# Nanobody design against a Paenibacillaceae AraC-type arabinose-binding/dimerisation domain

This site asks a binder to cover small hydrophobic side chains while accommodating the charged residues and exposed backbone groups among them. It spans strands and loops of the target, an AraC-type arabinose-binding/dimerisation domain-containing protein from Paenibacillaceae. All structures and binding effects described here come from computation rather than experiment.

Target sequence: MKLFNLESHLHEKDKYMAPLTAFEKTKVVQIQLTAGNGIPDHMANADLLIVVQKGIVVFEVAGERVELTPSQMLYMEPKEQHSLQAVDDVELLLIRVER

Starting nanobody (VHH): QVQLQESGGGLEQPGGSLRLSCATSGVDFDDYIIGWYRQAPGKQRELVATFTRGGLIYYADFVEGRFTISRDNAKNTVYLQMNGLRPEDTAVYYCHAVDTRRRGGDLEHYWGQGTQVTVSS

Predicted structure:
């Protein structure tokens, strides 16, 4: 088994994005953003799951805005165009599963 | 026009209670993220509690069950009930709203003028 300690890097960086682990067709990436920062529109050729650990982020997916908190998980299909903007400092996990 | 006006701050003893109010205008609670931030002297502003557009509530970890956010849609008012006050809760408390109705572009943030909360030994 592997245990991962999820630490904040936002005292040092406005944006932090780094791989956490990978196995088979799955990659898990840490993403952390200070309030007001974001990632512009893009898409991926993979199923995407977003889990928020802390904070609040707004995703815009195919022209629809949704708010994510630690009480929710977001799923996006391959090639769905999306962007995100942190409302408050946010720490999240991106789980990418290739088909 | 969005307007946010806080009230209810003051001086309290440790372990005491205060209730903050944010009177809003131009805010539809179904279309806005709305809640409370605070800023202590020399520190960055930090989230305390907020409602999502769908009415889910998020609390910062430091709240530790001591504060409760609520709202009264008929009065266009958001509340923060603060119990178990500690000296580290001393800060200016701000009402905050984010307009999520408009698609595209940057999120639009609105802030009140703040109300001072002081907790002294």
């Amino acid at each position: 088994m592997k245990l991962f300690n999820l630490e904040s890097h936002l005292h040092e960086k406005d944006k932090y994005m780094a791989p956490l682990t990978a196995f088979e067709k799955t990659k898990v990436v840490q993403i952390q953003l200070t309030a007001g920062n974001g990632i512009p529109d893009h898409m991926a050729n993979a199923d995407l799951l977003i889990v928020v650990q802390k904070g609040i982020v707004v995703f815009e997916v195919a022209g629809e805005r949704v708010e994510l908190t630690p009480s929710q998980m977001l799923y996006m299909e391959p090639k769905e165009q999306h962007s995100l903007q942190a409302v408050d400092d946010v720490e999240l996990l991106l789980i990418r599963v290739e088909r | 026009q969005v307007q946010l006006q806080e009230s209810g701050g003051g001086l309290e003893q440790p372990g005491g209670s205060l209730r903050l109010s944010c009177a809003t205008s131009g805010v539809d609670f179904d279309d806005y993220i709305i809640g409370w931030y605070r800023q202590a002297p020399g520190k960055q502003r930090e989230l305390v509690a907020t409602f999502t557009r769908g009415g889910l509530i998020y609390y910062a970890d430091f709240v530790e069950g001591r504060f409760t956010i609520s709202r009264d849609n008929a009065k266009n008012t958001v509340y923060l009930q603060m119990n178990g006050l500690r000296p580290e809760d001393t800060a200016v408390y701000y009402c905050h709203a984010v307009d999520t109705r408009r698609r595209g572009g940057d999120l639009e943030h609105y802030w009140g003028q703040g109300t001072q909360v002081t907790v002294s030994s």

Numbering is sequential along each chain, with no antibody scheme. Residues belong to the binder unless marked as the target's.

In the starting model, CDR3 runs along target R65 and Q85, making backbone hydrogen bonds. CDR2 meets target I56 and E67, CDR1 also touches target E67, and framework residues Y37 and L47 lie against target D88. Each round mutates the template, meaning the best design so far, and is judged against it.

1. R53F replaces a CDR2 arginine that hydrogen-bonds to the backbone of target R65 and engages target E67 through packing, a salt bridge and a backbone hydrogen bond. Predicted affinity decreases sharply. No reliable binding pose emerges, plausibly because a phenyl ring supplies neither the charge nor the hydrogen-bond donors of arginine.

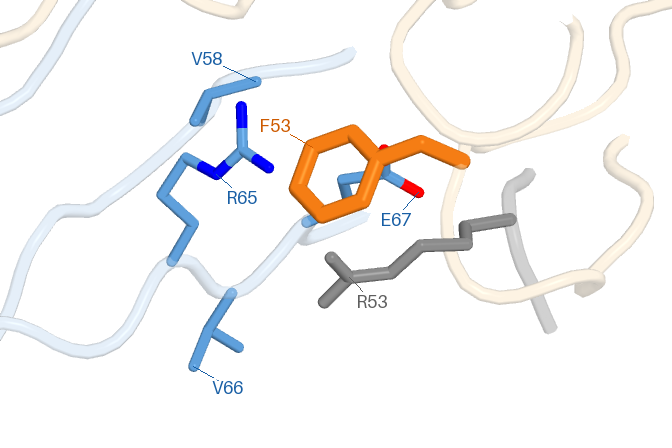
R53F near target R65 and E67, with the old side chain gray, the new one orange and target residues blue. These views use one predicted model apiece and draw its polar contacts as dashes; the text follows the consensus of the predictions, so the two can differ.

2. G104M and G105H add side chains to CDR3 glycines whose backbones hydrogen-bond to target E60 and R65, and to target R65 and Q85, respectively. The calculation disfavors the pair. The variant cannot be placed with confidence; bulky side chains may keep the loop from lying close to the strands.

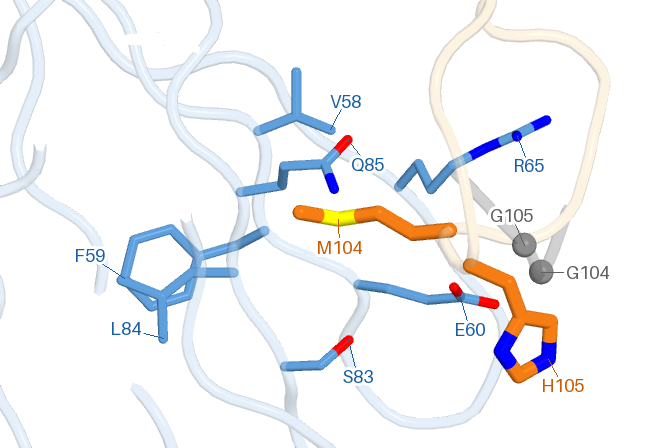
G104M and G105H beside target E60, R65 and Q85.

3. I33L moves the branch point of a CDR1 side chain that rests against target E67. The mutation is predicted to improve binding greatly and enters the template. L33 now contacts target I56 and V87, while T100 gains packing against target V58. The likely benefit is that leucine's shape lets it reach hydrophobic partners, which suit it better than a glutamate.

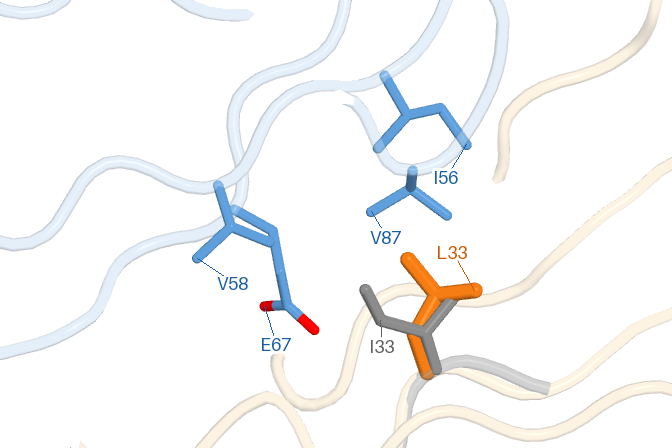
I33L among target I56, V58, E67 and V87.

4. T100Q and R102A alter CDR3, where T100 packs against target V58 and E67 and hydrogen-bonds to the latter, and the R102 backbone bonds to target R65. The pair is strongly disfavored by the calculation. Q100 keeps only the packing with target E67, and A102 merely grazes target R65. L33 loses target I56, and Y37 shifts its hydrogen bond from target D88 to the backbone of target V87, suggesting a disturbance that spreads beyond the loop.

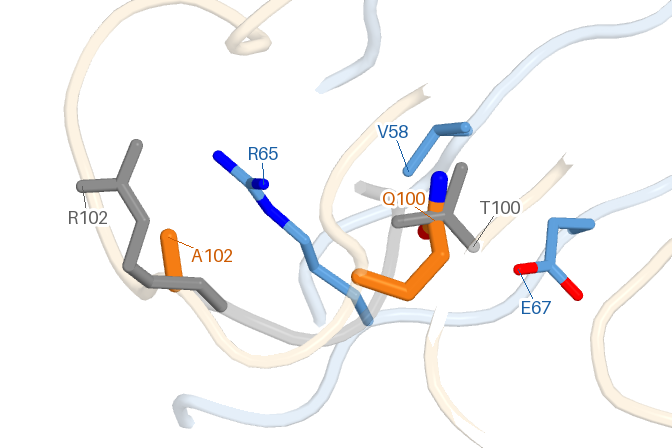
T100Q and R102A with target V58, R65 and E67.

5. L33Y enlarges the residue touching target I56 and V87, while R53V shortens the one bonded to target R65 and E67. A large decrease in predicted affinity follows. The binding geometry is uncertain. Losing the salt bridge could be enough to explain this, so the tyrosine cannot be judged separately.

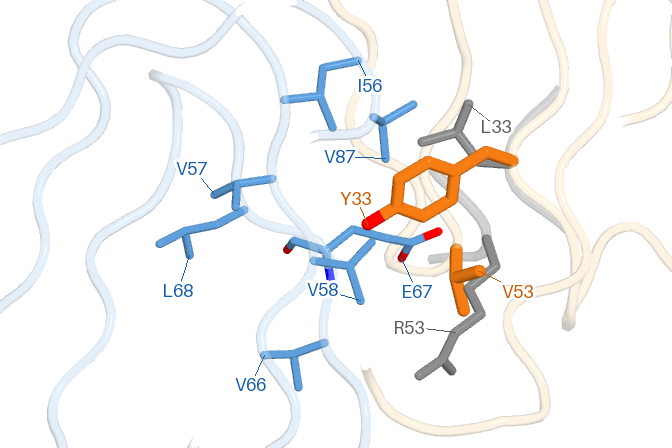
L33Y and R53V laid onto the template's pose, near target I56, E67 and V87.

6. T50W puts a large ring at a CDR2 position that just brushes target I56, and R53S removes the side chain linking target R65 and E67. Together they are predicted to impair binding. W50 packs against target I56 and T69, and S53 hydrogen-bonds to target E67, but the salt bridge and the bond to target R65 are gone. Y58 also stops packing against target G55. The new contacts apparently fail to repay these losses.

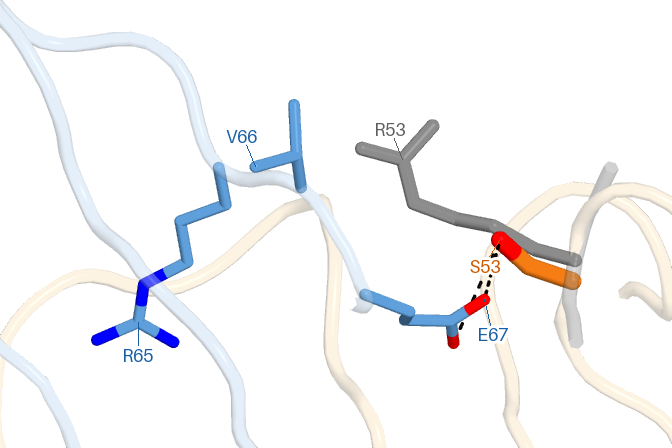
R53S beside target R65, V66 and E67.

7. T100S removes a methyl group from the residue contacting target V58 and E67, and G105D adds an acid where the backbone bonds to target R65 and Q85. Predicted affinity decreases steeply. S100 retains only packing with target E67, and D105 loses the backbone bonds, although D106 gains a hydrogen bond to target Q85. Reduced hydrophobic contact and a displaced loop may both contribute.

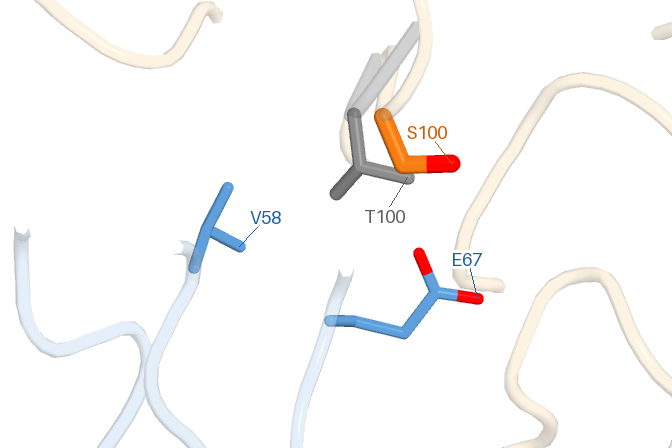
T100S with target V58 and E67.

8. Y58W replaces a CDR2 tyrosine that covers target G55, I56 and P70 and hydrogen-bonds to the backbone of target G55. Alongside it, D106L changes a CDR3 residue in faint contact with target Q85. The calculation heavily disfavors this variant. W58 keeps the packing but lacks the hydrogen bond, L106 remains peripheral, and L33 loses target V87. The tyrosine hydroxyl may matter, though this round does not isolate it.

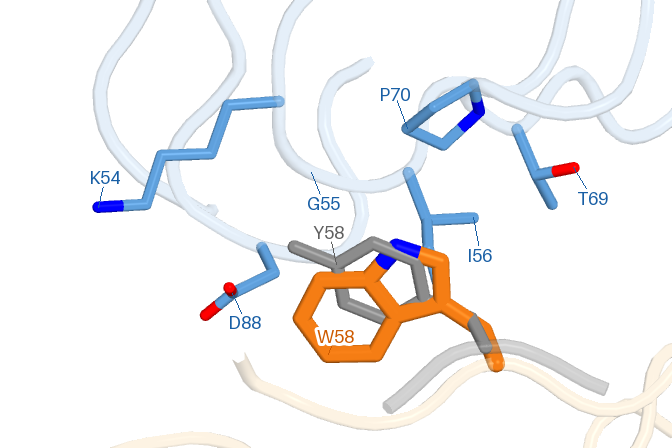
Y58W against target G55, I56 and P70.

9. G105N and L107Q introduce amides into CDR3. G105 bonds through its backbone to target R65 and Q85; L107 lies against target V58 and Q85 and makes a backbone bond to the latter. The mutations are predicted to impair binding severely. No dependable pose is found. Crowding at the glycine and added polarity beside target V58 are both possible causes.

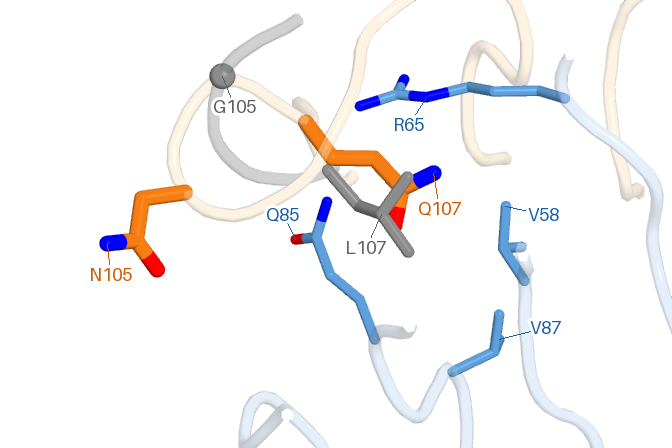
G105N and L107Q superimposed on the template's pose, with target V58, R65 and Q85.

10. L33A trims the side chain on target I56 and V87, and R53Y puts a phenol in place of the charged partner of target E67. Predicted affinity decreases greatly. The model leaves the complex unresolved, perhaps because a hydrophobic contact and a salt bridge are removed together.

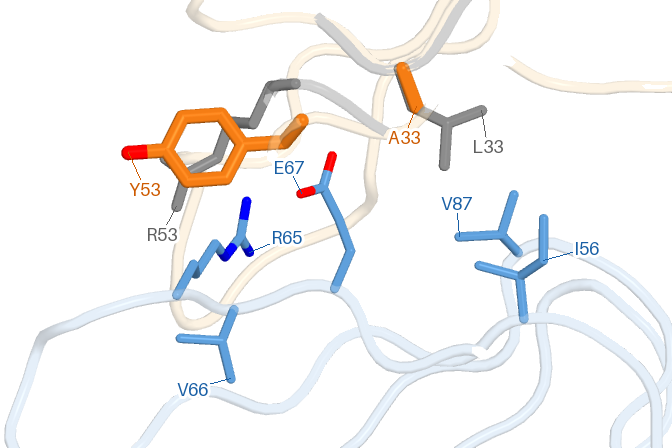
L33A and R53Y laid onto the template's pose, beside target I56, E67 and V87.

11. G54A and L56A place alanines in CDR2, where G54 skims target E67 and L56 packs against target Q72. Predicted affinity increases, and both mutations join the template. A54 still skims target E67, and A56 only lightly touches target S71 and Q72. Elsewhere, Y58 gains contact with target T69, and framework D61 forms a salt bridge with target K54. The benefit may therefore be indirect, through a small change in how the binder sits.

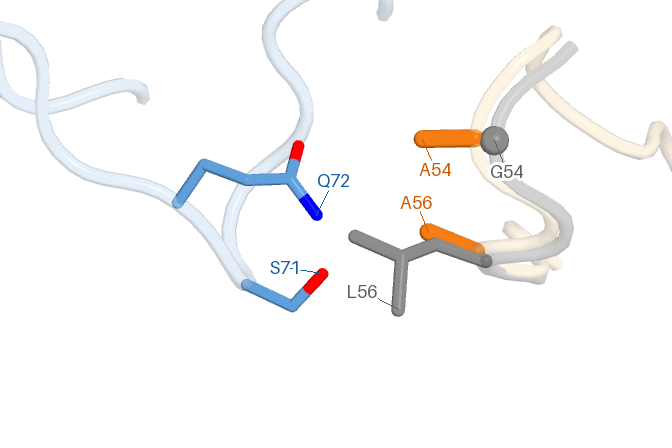
G54A and L56A with target S71 and Q72.

12. F29L changes a CDR1 residue that has no persistent contact with the target. Predicted affinity is essentially unchanged, and the template keeps F29. L29 also stays clear of the target, which probably explains the tolerance, although L33 loses its contact with target I56.

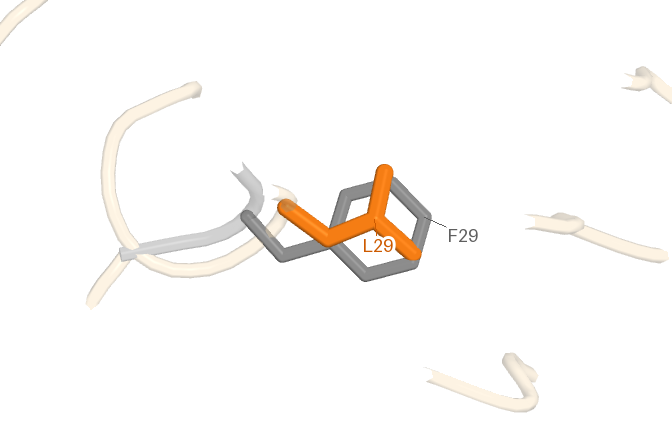
F29L, with no target residue close enough to be drawn.

13. A54G restores the glycine near target E67, while L107K puts a charge at the position packed against target V58 and Q85. This combination is strongly disfavored by the calculation. It yields no trustworthy pose. Because earlier templates are modelled in place with G54, lysine beside a hydrophobic valine is the likelier cause.

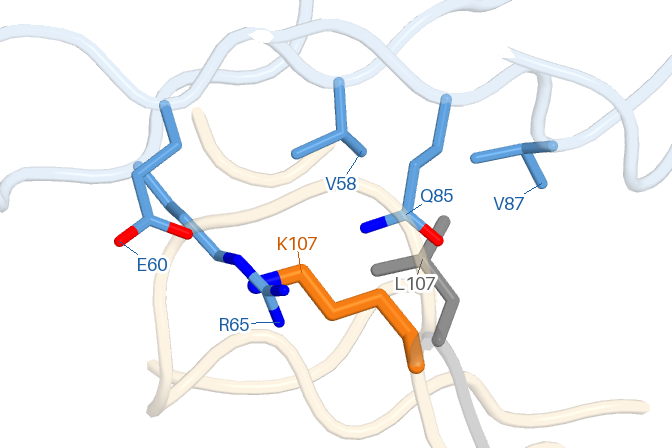
L107K overlaid on the template's pose, near target V58, Q85 and V87.

14. L33F brings a ring to the contact with target I56 and V87, and R53K offers a different cation to target E67 and the backbone of target R65. The pair is predicted to impair binding greatly. The variant's placement is unreliable. Lysine may not reproduce arginine's spread of hydrogen-bond donors, or phenylalanine may be too large.

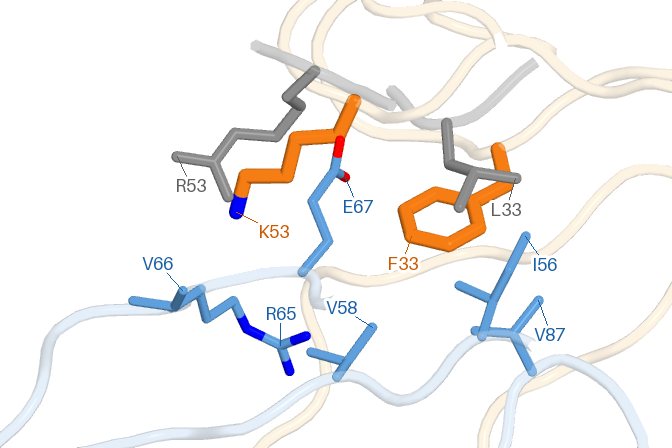
L33F and R53K among target I56, R65, E67 and V87.

15. R102K and R103F replace CDR3 arginines. R102 makes a backbone bond to target R65, and R103 rests on target G63 and bonds to its backbone. Predicted affinity decreases substantially. K102 makes no lasting contact, while F103 lies across target V58, E60, R65, S83, L84 and Q85. T100 loses its packing with target V58 and its bond to target E67, and the D61 salt bridge disappears. The ring's broad new contact seems to come at the expense of the existing arrangement.

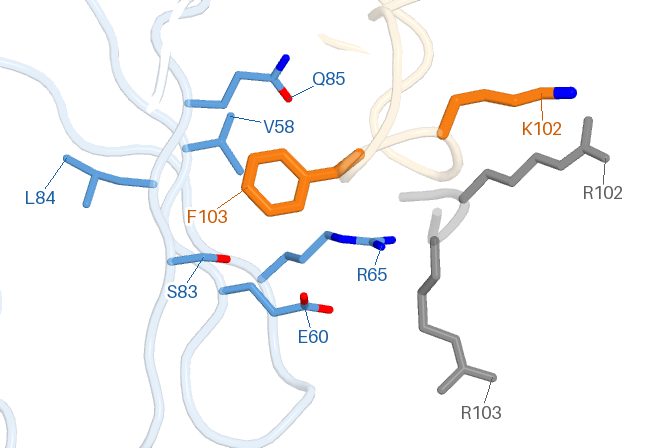
R102K and R103F near target V58, E60, R65 and Q85, with the template laid onto the variant's pose.

16. R103S shortens the side chain reaching target G63, and L107G removes the one covering target V58 and Q85. The calculation disfavors the pair by a wide margin. No clear pose results, possibly because CDR3 loses support on both sides of its glycines and becomes more flexible.

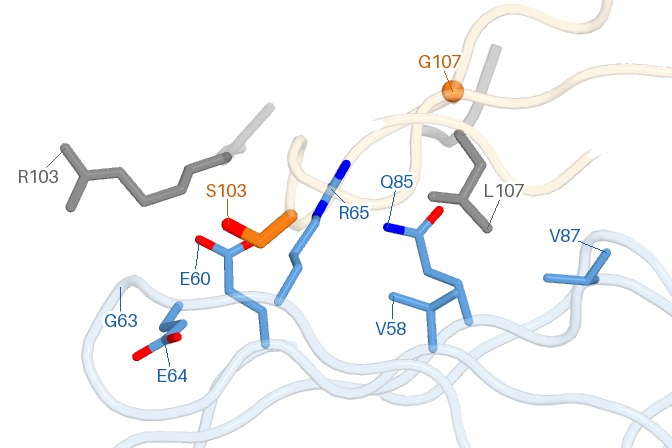
R103S and L107G laid onto the template's pose, with target V58, G63 and Q85.

17. D30N and D99N neutralize two acids: D30 in CDR1 has no stable target contact, and D99 in CDR3 only grazes target R65. The pair is favored by the calculation and is carried forward. Neither asparagine makes a steady contact with the target, so contacts do not explain the gain. Less negative charge might suit a site containing target E60, E67 and D88.

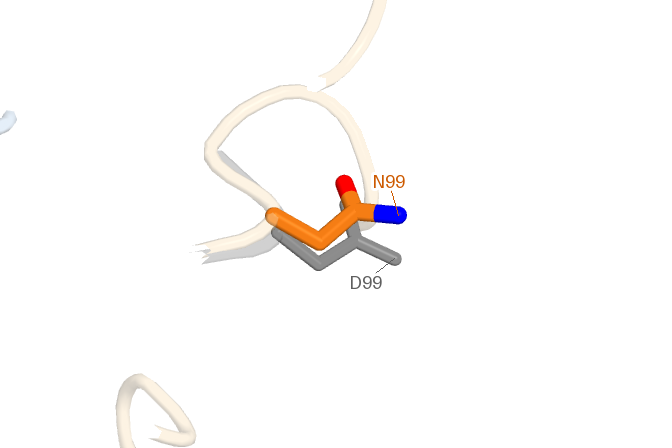
D99N, with no target residue near enough to appear.

18. R53L replaces the arginine bonded to target R65 and E67, and G105T adds a branched side chain where the backbone meets target R65 and Q85. Predicted affinity decreases markedly. T105 preserves the backbone bonds, but L53 keeps only packing with target E67. Packing is also lost between T52 and target E67, L33 and target I56, and Y37 and target D88. Loss of arginine's polar bonds is a likely cause, though threonine may contribute.

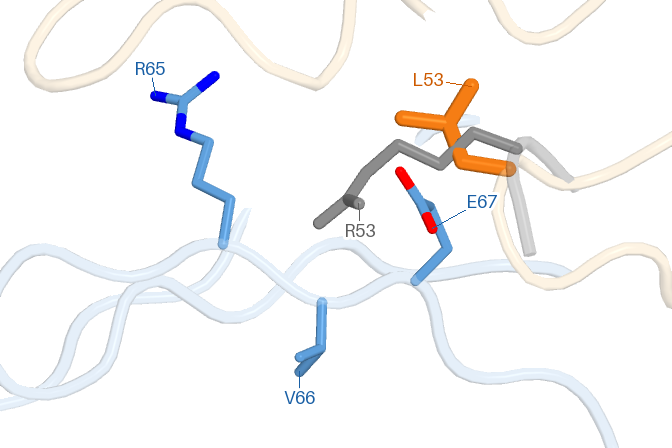
R53L next to target R65, V66 and E67.

19. V98L and L107F enlarge CDR3 residues, the first barely reaching target V87 and the second lying on target V58 and Q85. The mutations are predicted to impair binding severely. Both new side chains pack against target V87, but F107 lacks the backbone bond to target Q85, Y37 loses target D88, and L33 loses target I56. The extra bulk probably pushes neighboring contacts out of place.

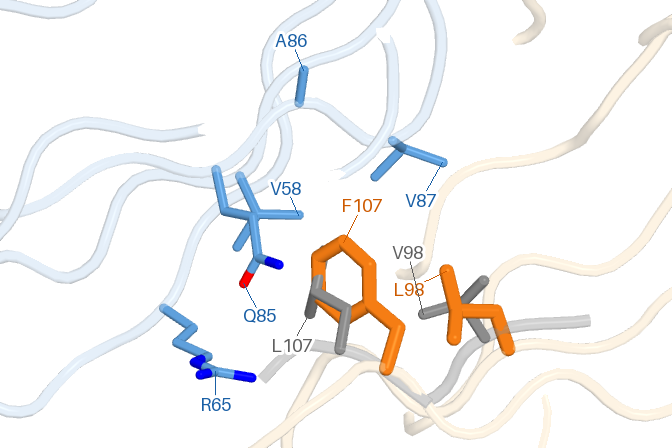
V98L and L107F beside target V58, Q85 and V87.

The best design overall is the template from round 17, carrying D30N, I33L, G54A, L56A and D99N. Its predicted binding is far better than that of the starting nanobody, and its interface is modelled with confidence.

Final sequence: QVQLQESGGGLEQPGGSLRLSCATSGVDFNDYLIGWYRQAPGKQRELVATFTRAGAIYYADFVEGRFTISRDNAKNTVYLQMNGLRPEDTAVYYCHAVNTRRRGGDLEHYWGQGTQVTVSS

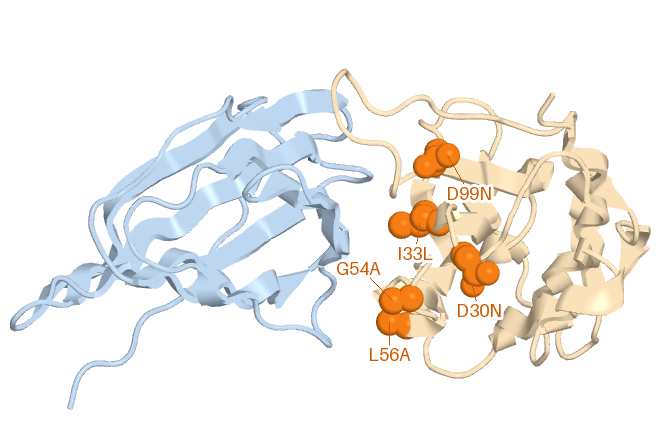
The final complex, with the target pale blue, the binder pale orange and side chains that differ from the start as orange spheres.

The predictions favor a binder that covers this target's hydrophobic residues with moderately sized side chains. Leucine at position 33, against target I56 and V87, is the only gain traced to a single mutation. L107 and T100 cover target V58, with the threonine also hydrogen-bonding to target E67. Y58 combines aromatic packing with a bond to the backbone of target G55. Replacements at these last three positions are all disfavored, though always in combination with another mutation.

For the polar groups, the predictions favor arginine at position 53, bridging target E67 and the backbone of target R65. They also favor keeping R102, R103, G104 and G105, a stretch that binds largely through backbone hydrogen bonds. In the framework, Y37 bonds to target D88 and D61 pairs with target K54, though neither is tested by mutation. At the margins, alanines at 54 and 56 and asparagines at 30 and 99 are each favored as a pair.

The calculations argue against replacing R53, adding side chains to G104 and G105, or changing the size or polarity of L107. They also caution against adding bulk for more packing when it costs existing hydrogen bonds.